# Substitutions in a nanobody against a PIN domain-containing protein

The target is a PIN domain-containing protein: MRAFLDTNVILDYLLDSRGSFHDPAVQLMKLVASGWMEAGFSTSQATDLYYSLRKAAGDETARRCLRGLFALCELYPTPPSACVDALELPIADYEGAVQIETARANGCEFIITRNLRDFEDSSVPYIDPVGFLALFH

The starting nanobody, numbered sequentially along its chain, is: EVQLQASGGGLVQAGGSLRLSCAASRSLLEFFSQGWYRQAPGKQRELVASILFSGTTYYPDSVKGRFAISRDNAENTVYLQMNSLKPEDTAVYYCNTYKTGEGNFWGQGTQVTVSS

Predicted starting complex, target first:
């Protein structure tokens, strides 16, 4: 399996202040760590992740978290065409649209996101962390 | 909102084979995945096969190598080929489909009985 991780799912994993979203994200990342599935995120997400982590926990922790993510996950290149093509998607959130086009360009079978409404018109299949775990584990 | 009709169950001797079918009332392309589950008396329902929209399949260790899930999108039908059947495979078998944001939709069960 080859999955694309939405930014919030990654933050849910890394920050235990995410309430009920944290534990499902941890369980997902255990599947990735064991090699049960491949998962990753886009080059266009890396700076957003750094910004959010720096704000929550400071620069040193943010860099440590990113280093861990790069070792654990695939880092999918966002091609220029994904940025251009995302403008034409019927998706209100442009960041979400770029994620969809990056996932498609890198052959991801589905997107894992808890923002289901934002992905409603996605051409790439999508599922929330709890829904995914319930189907397989 | 979607109706699933499972069929093909029956009585078979150990080591035998059966093929289950699950016909859907709507296109399976509208859904994230399809699966086959089984439930023996007094036990919890358990997954035996899944197939994703992409065609990627998953099997628990108890059936891996013996069972095969497949899908015919043109016929809106999911199949379970069960080979090398064991008495432990005796159960009611259910097909399902999953739609993100809406959950699971279940078919009626079909009985599979494996005699020793």
């Amino acid at each position: 399996m080859r999955a694309f991780l939405d930014t919030n799912v990654i933050l849910d994993y890394l920050l235990d202040s995410r309430g009920s979203f944290h534990d499902p994200a941890v369980q997902l990342m255990k599947l990735v760590a064991s090699g049960w599935m491949e998962a990753g995120f886009s080059t266009s997400q890396a700076t957003d992740l750094y910004y959010s982590l720096r704000k929550a926990a400071g620069d040193e922790t943010a860099r440590r978290c990113l280093r861990g993510l790069f070792a654990l996950c695939e880092l999918y290149p966002t091609p220029p065409s994904a940025c251009v093509d995302a403008l034409e998607l019927p998706i209100a959130d442009y960041e979400g649209a770029v994620q969809i086009e990056t996932a498609r360009a890198n052959g991801c079978e589905f997107i894992i996101t808890r923002n289901l409404r934002d992905f409603e018109d996605s051409s790439v299949p999508y599922i929330d962390p709890v829904g995914f775990l319930a189907l397989f584990h | 909102e979607v109706q699933l009709q499972a069929s093909g169950g029956g009585l078979v001797q150990a080591g035998g084979s059966l093929r289950l079918s699950c016909a859907a009332s709507r296109s399976l392309l509208e859904f994230f995945s399809q699966g086959w589950y089984r439930q023996a008396p007094g036990k919890q329902r358990e997954l035996v096969a899944s197939i994703l929209f992409s065609g990627t399949t998953y099997y628990p260790d108890s059936v891996k190598g013996r069972f095969a899930i497949s899908r015919d999108n043109a016929e809106n039908t999911v199949y379970l080929q069960m080979n090398s059947l064991k008495p432990e495979d005796t159960a009611v078998y259910y097909c399902n489909t999953y739609k993100t944001g809406e959950g699971n939709f279940w078919g009626q069960g079909t009985q599979v009985t494996v005699s020793s």

All structures and binding outcomes here are computed predictions, not measurements.

## CDR2 and the neighbouring CDR1 residues

Judged against the starting design, T56S confers improved predicted binding. This CDR2 position hydrogen-bonds to target E109 with either side chain, so the contacts do not explain the gain. Serine keeps the hydroxyl of threonine without its methyl group and may fit more easily beside the carboxylate. The variant becomes the incumbent, the best design so far and the basis of the next step.

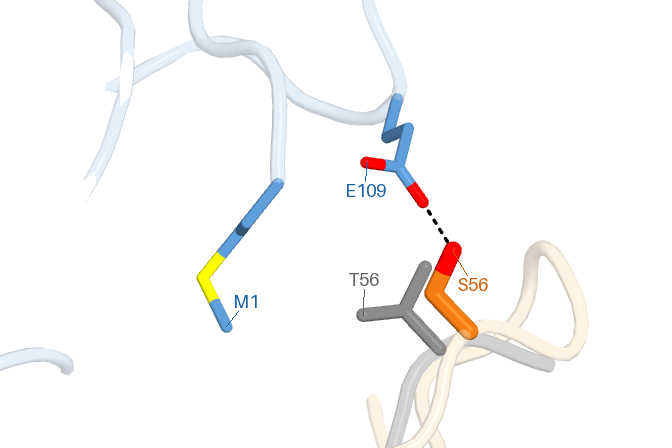
T56S beside target M1 and E109, with the old side chain in gray, the new one in orange and target residues in blue. The close-ups each come from a single predicted structure, whose polar contacts are dashed; a bond that most other predictions lack is treated as absent in the text.

For S33A/S56T, the predicted change in binding is a decrease. In CDR1, A33 rests against target L135, which serine only grazed, and binder S50, F53 and Y98 also gain contacts. However, binder positions 54 and 56 both lose their hydrogen bonds to target E109, and binder L52 leaves target F110. The first step makes the restored threonine a plausible cause, and neither substitution is kept.

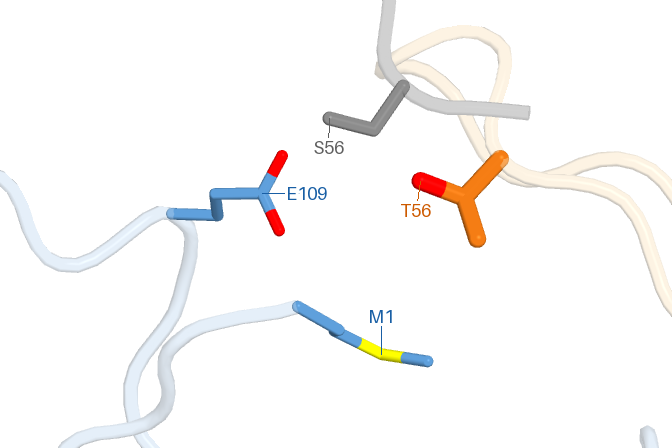
S56T with target M1 and E109.

Carrying F32L, the binder is predicted to be greatly impaired relative to the incumbent. F32 in CDR1 lies against target F110, P125, Y126, I127 and L135, whereas the variant cannot be placed reliably on the target. Leucine is also hydrophobic, but probably cannot cover this broad patch as a flat ring does. F32 stays.

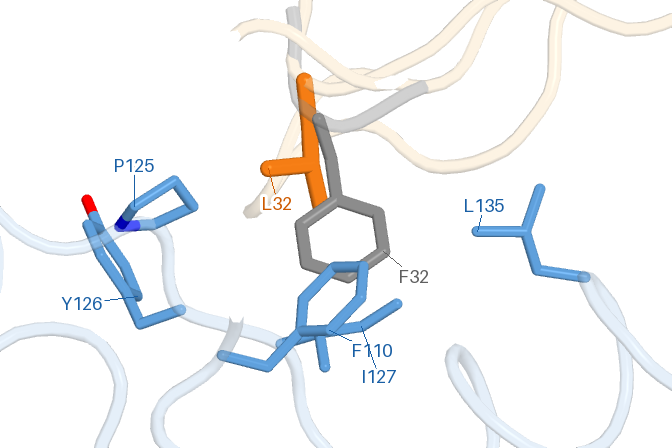
F32L with target F110, P125, Y126, I127 and L135.

Following S50R, the binder is expected to hold the target more tightly. S50 in CDR2 only brushes target F136, while arginine lies along target L135 and hydrogen-bonds to its backbone. The longer side chain appears to span a gap, offering both an aliphatic stem and a donor for a backbone carbonyl. R50 joins S56 in the incumbent.

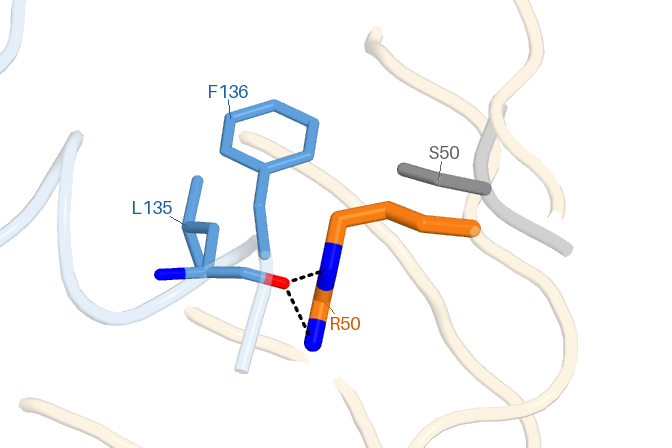
S50R with target L135 and F136.

Next to the incumbent, the S54T variant is predicted to bind far worse. Both side chains at this CDR2 position touch target E109 and hydrogen-bond to it, so the contacts leave the loss unexplained. A branched residue may strain the loop here. Serine is retained.

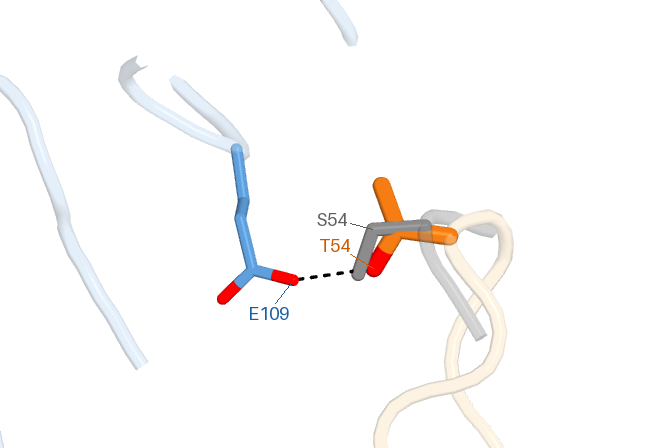
S54T with target E109.

## CDR3 and the CDR2 contacts around target E109

Judged against the incumbent, S54D/Y98W confers sharply diminished predicted binding. Beforehand, binder S54 bonds to target E109, and Y98 in CDR3 rests on target I127 and L135. The variant has no dependable binding geometry. Aspartate could repel the glutamate, and tryptophan could be too bulky for the tyrosine site, but this step cannot separate the two. Both are discarded.

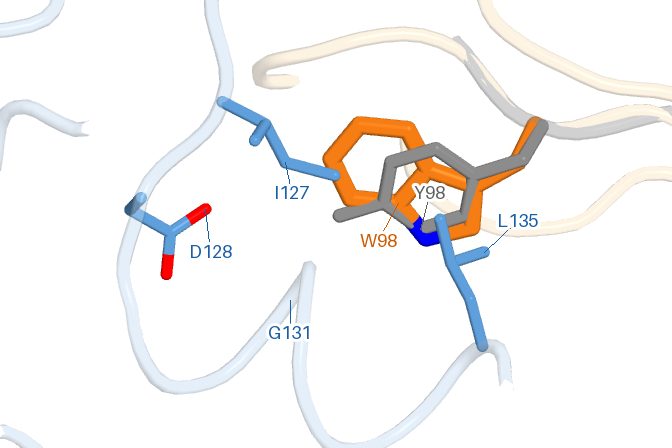
Y98W, laid onto the earlier design's pose, with target I127, D128, G131 and L135.

For G101F, the computed change in binding is a decrease. G101 in CDR3 scarcely reaches target L116, whereas phenylalanine lies against both L116 and its neighbour R117. The added contact may fail to offset the loss of backbone conformations that glycine allows. The incumbent keeps G101.

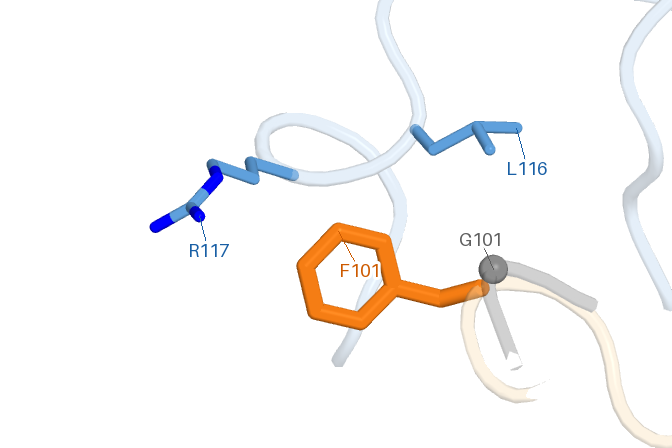
G101F with target L116 and R117.

Carrying S54D/Y58F, the binder is severely impaired in predicted binding. In the incumbent, S54 bonds to target E109, and Y58 in CDR2 meets target W36 and F136. The variant's placement is too uncertain to assign contacts. Both variants containing S54D fare very poorly, consistent with charge repulsion, although removing the tyrosine hydroxyl may also matter. Neither substitution is carried forward.

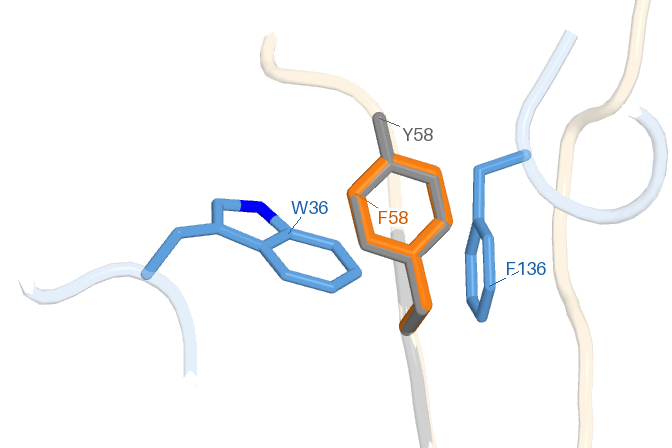
Y58F, laid onto the earlier design's pose, with target W36 and F136.

Following S56Q, the binder is expected to bind less tightly. Glutamine lies against target M1 and gives up the hydrogen bond to target E109. Binder S54 also loses its hold on that glutamate, and binder L52 leaves target F110, while new contacts from binder L47 and F53 apparently do not compensate. As serine outperforms both threonine and glutamine, a small hydroxyl side chain seems to suit this site, and S56 stays.

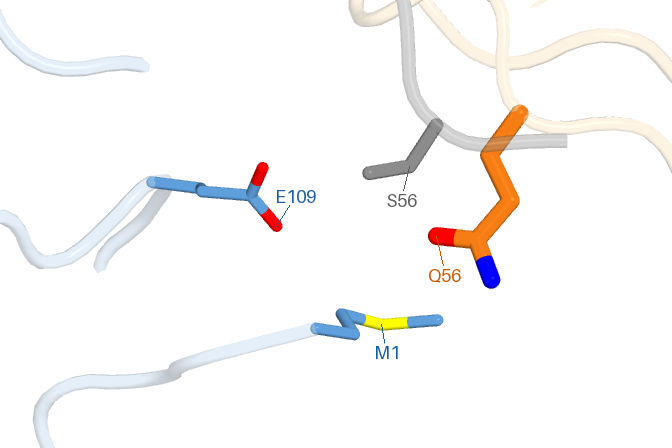
S56Q with target M1 and E109.

## The hydrophobic surface around target P125

Next to the incumbent, the S33A/F53R variant is predicted to bind better. A33 only grazes target L135, as serine did, and R53 in CDR2 rests on target P125, as phenylalanine did. The new contact lies elsewhere, between framework L47 of the binder and target H137. A small shift in seating may be responsible, but neither substitution can be credited alone. Both enter the incumbent.

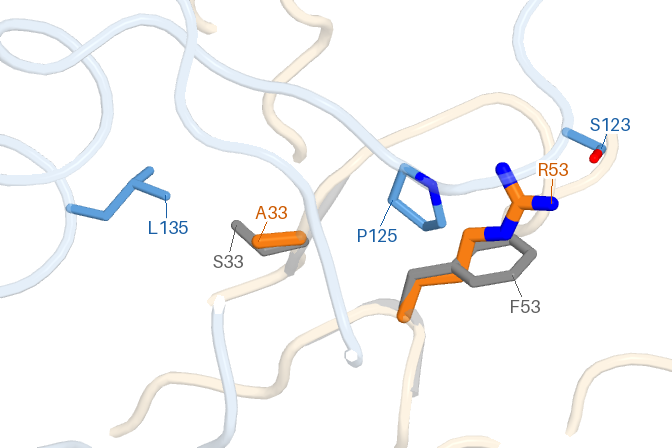
S33A/F53R with target S123, P125 and L135.

Judged against this new incumbent, F32Y/A33F confers much weaker predicted binding. Binder F32 had covered the hydrophobic patch, with A33 at the edge of target L135, and the variant yields no trustworthy arrangement of the complex. Enlarging two adjacent CDR1 residues may crowd the interface. The pair is dropped.

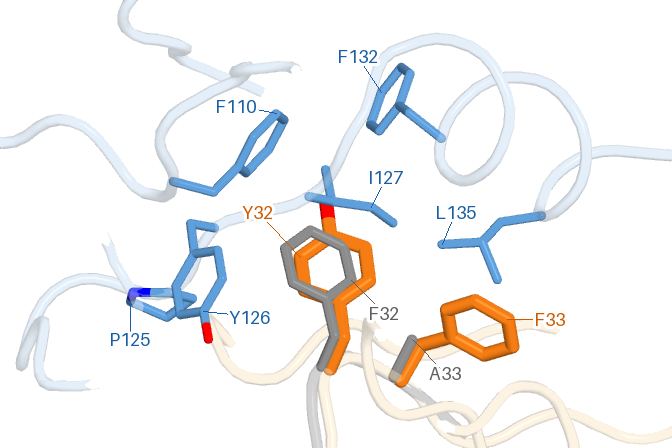
F32Y/A33F, laid onto the earlier design's pose, with target F110, P125, Y126, I127, F132 and L135.

For F32Y alone, the predicted change is a large decrease. The binder again cannot be positioned with confidence, so tyrosine suffices for such a loss, and the effect of A33F remains unknown. The added hydroxyl may lack room or a polar partner among the target side chains that surround phenylalanine. F32 is retained.

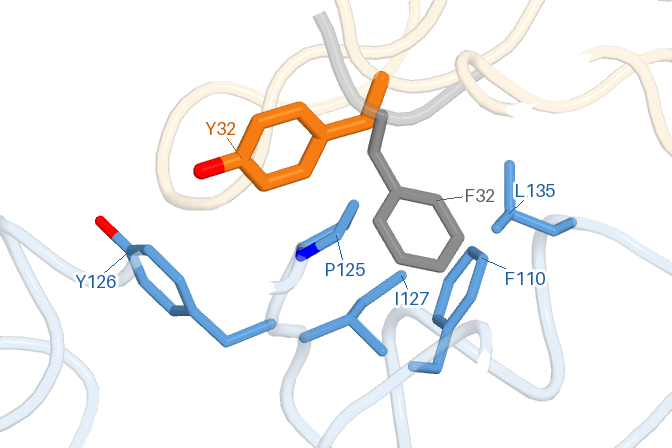
F32Y with target F110, P125, Y126, I127 and L135.

Carrying R53L, the binder is essentially unchanged in predicted binding. Leucine rests on target P125 just as arginine does, which suggests that this contact needs an aliphatic surface more than a positive charge. The incumbent keeps R53.

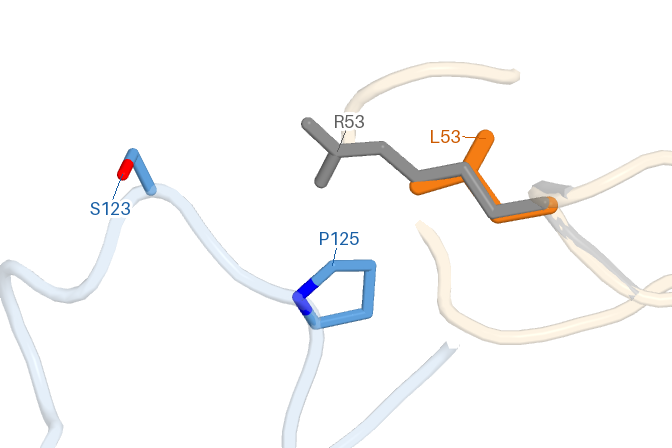
R53L with target S123 and P125.

Following F32L, now made in the current incumbent, the binder is expected to bind far less tightly. This time the contacts can be read: leucine still reaches target F110, P125 and I127, but no longer Y126 or L135. Binder L52 also loses target M1, and binder R53 loses target P125. The ring therefore seems both to fill the patch and to help seat CDR2, and it is kept.

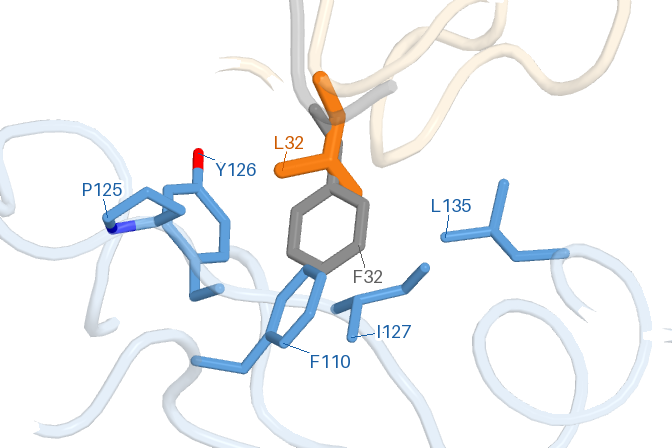
F32L among target F110, P125, Y126, I127 and L135.

## Polar contacts and the periphery

Next to the incumbent, the T100D variant is predicted to bind far worse. T100 in CDR3 lies against target L116, Y126 and I127 and hydrogen-bonds to the Y126 backbone, while no reliable placement emerges with aspartate. A carboxylate lacks both the methyl group and the hydroxyl donor of threonine, and is probably costly to bury here. T100 stays.

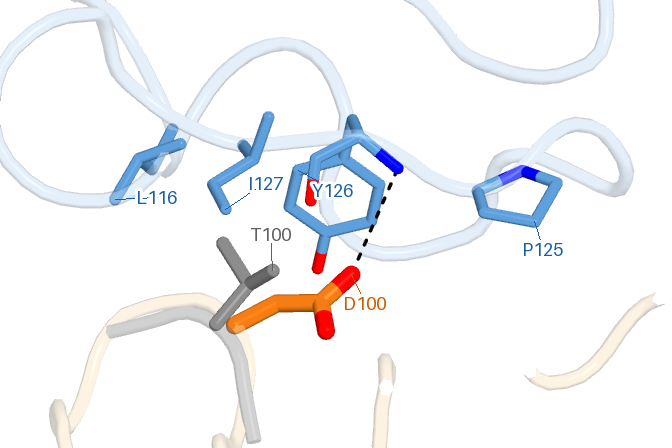
T100D with target L116, P125, Y126 and I127.

Judged against the incumbent, L29S confers no appreciable change in predicted binding. Neither side chain at this CDR1 position makes a persistent contact with the target, which probably explains why a small polar residue can replace a hydrophobic one. The substitution is not adopted.

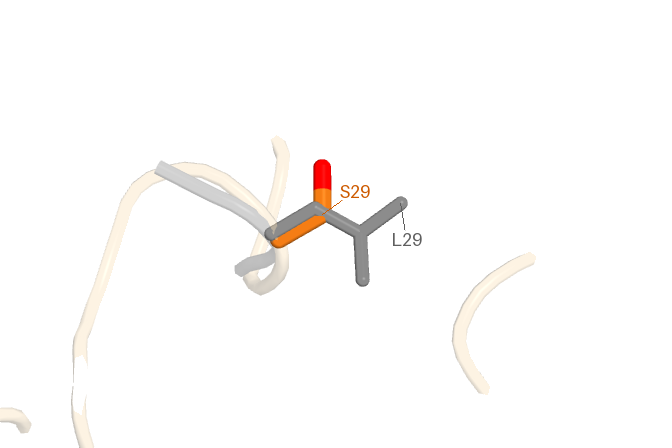
L29S, with no target residue close enough to be drawn.

For S54N, the computed change in binding is a large decrease. Asparagine only skims target E109, losing the hydrogen bond that serine made, and binder Y58 parts from target W36. Since asparagine and threonine are both neutral and both fare very poorly, position 54 appears to be restricted by size and shape, beyond any effect of charge. S54 is retained.

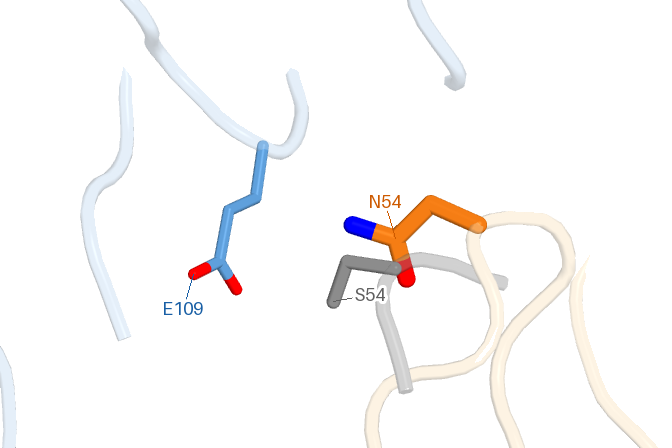
S54N with target E109.

## The interface as a whole

The best design carries S33A/S50R/F53R/T56S. It is predicted to bind far better than the starting nanobody, and its interface is modelled with confidence.

Its sequence is: EVQLQASGGGLVQAGGSLRLSCAASRSLLEFFAQGWYRQAPGKQRELVARILRSGSTYYPDSVKGRFAISRDNAENTVYLQMNSLKPEDTAVYYCNTYKTGEGNFWGQGTQVTVSS

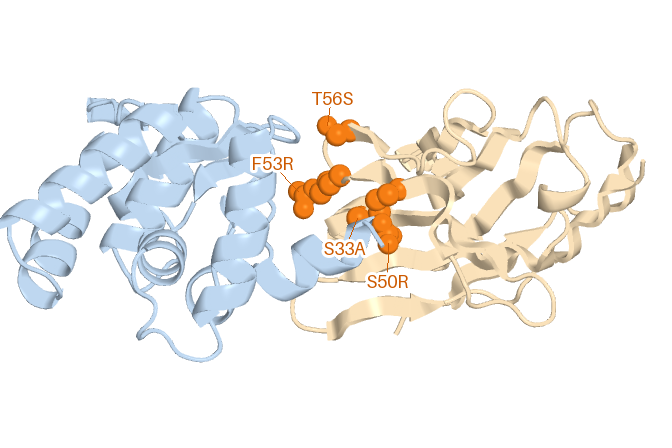
The whole final complex, with the target in pale blue, the binder in pale orange and the side chains that differ from the start as orange spheres.

The predictions favor a hydrophobic centre built on phenylalanine at binder position 32, covering target F110, P125, Y126, I127 and L135. Beside it, threonine at binder position 100 combines nonpolar contact with a hydrogen bond to the target backbone, as does arginine at position 50. Target E109 is best served by two small hydroxyl donors, the serines at binder positions 54 and 56.

Binder L47, L52, Y58 and Y98 extend the nonpolar contact, although no step isolates their contributions. Binder position 53 accepts arginine or leucine, position 29 accepts leucine or serine, and alanine at 33 is supported only as part of a pair.

The predictions disfavor leucine or tyrosine at binder position 32, larger side chains at 54 or 56, aspartate at 100 and phenylalanine in place of G101. An acidic residue facing target E109 is probably also best avoided. Above all, they favor keeping the close fit of the phenyl ring and the small hydrogen-bonding residues over adding contact through bulk alone.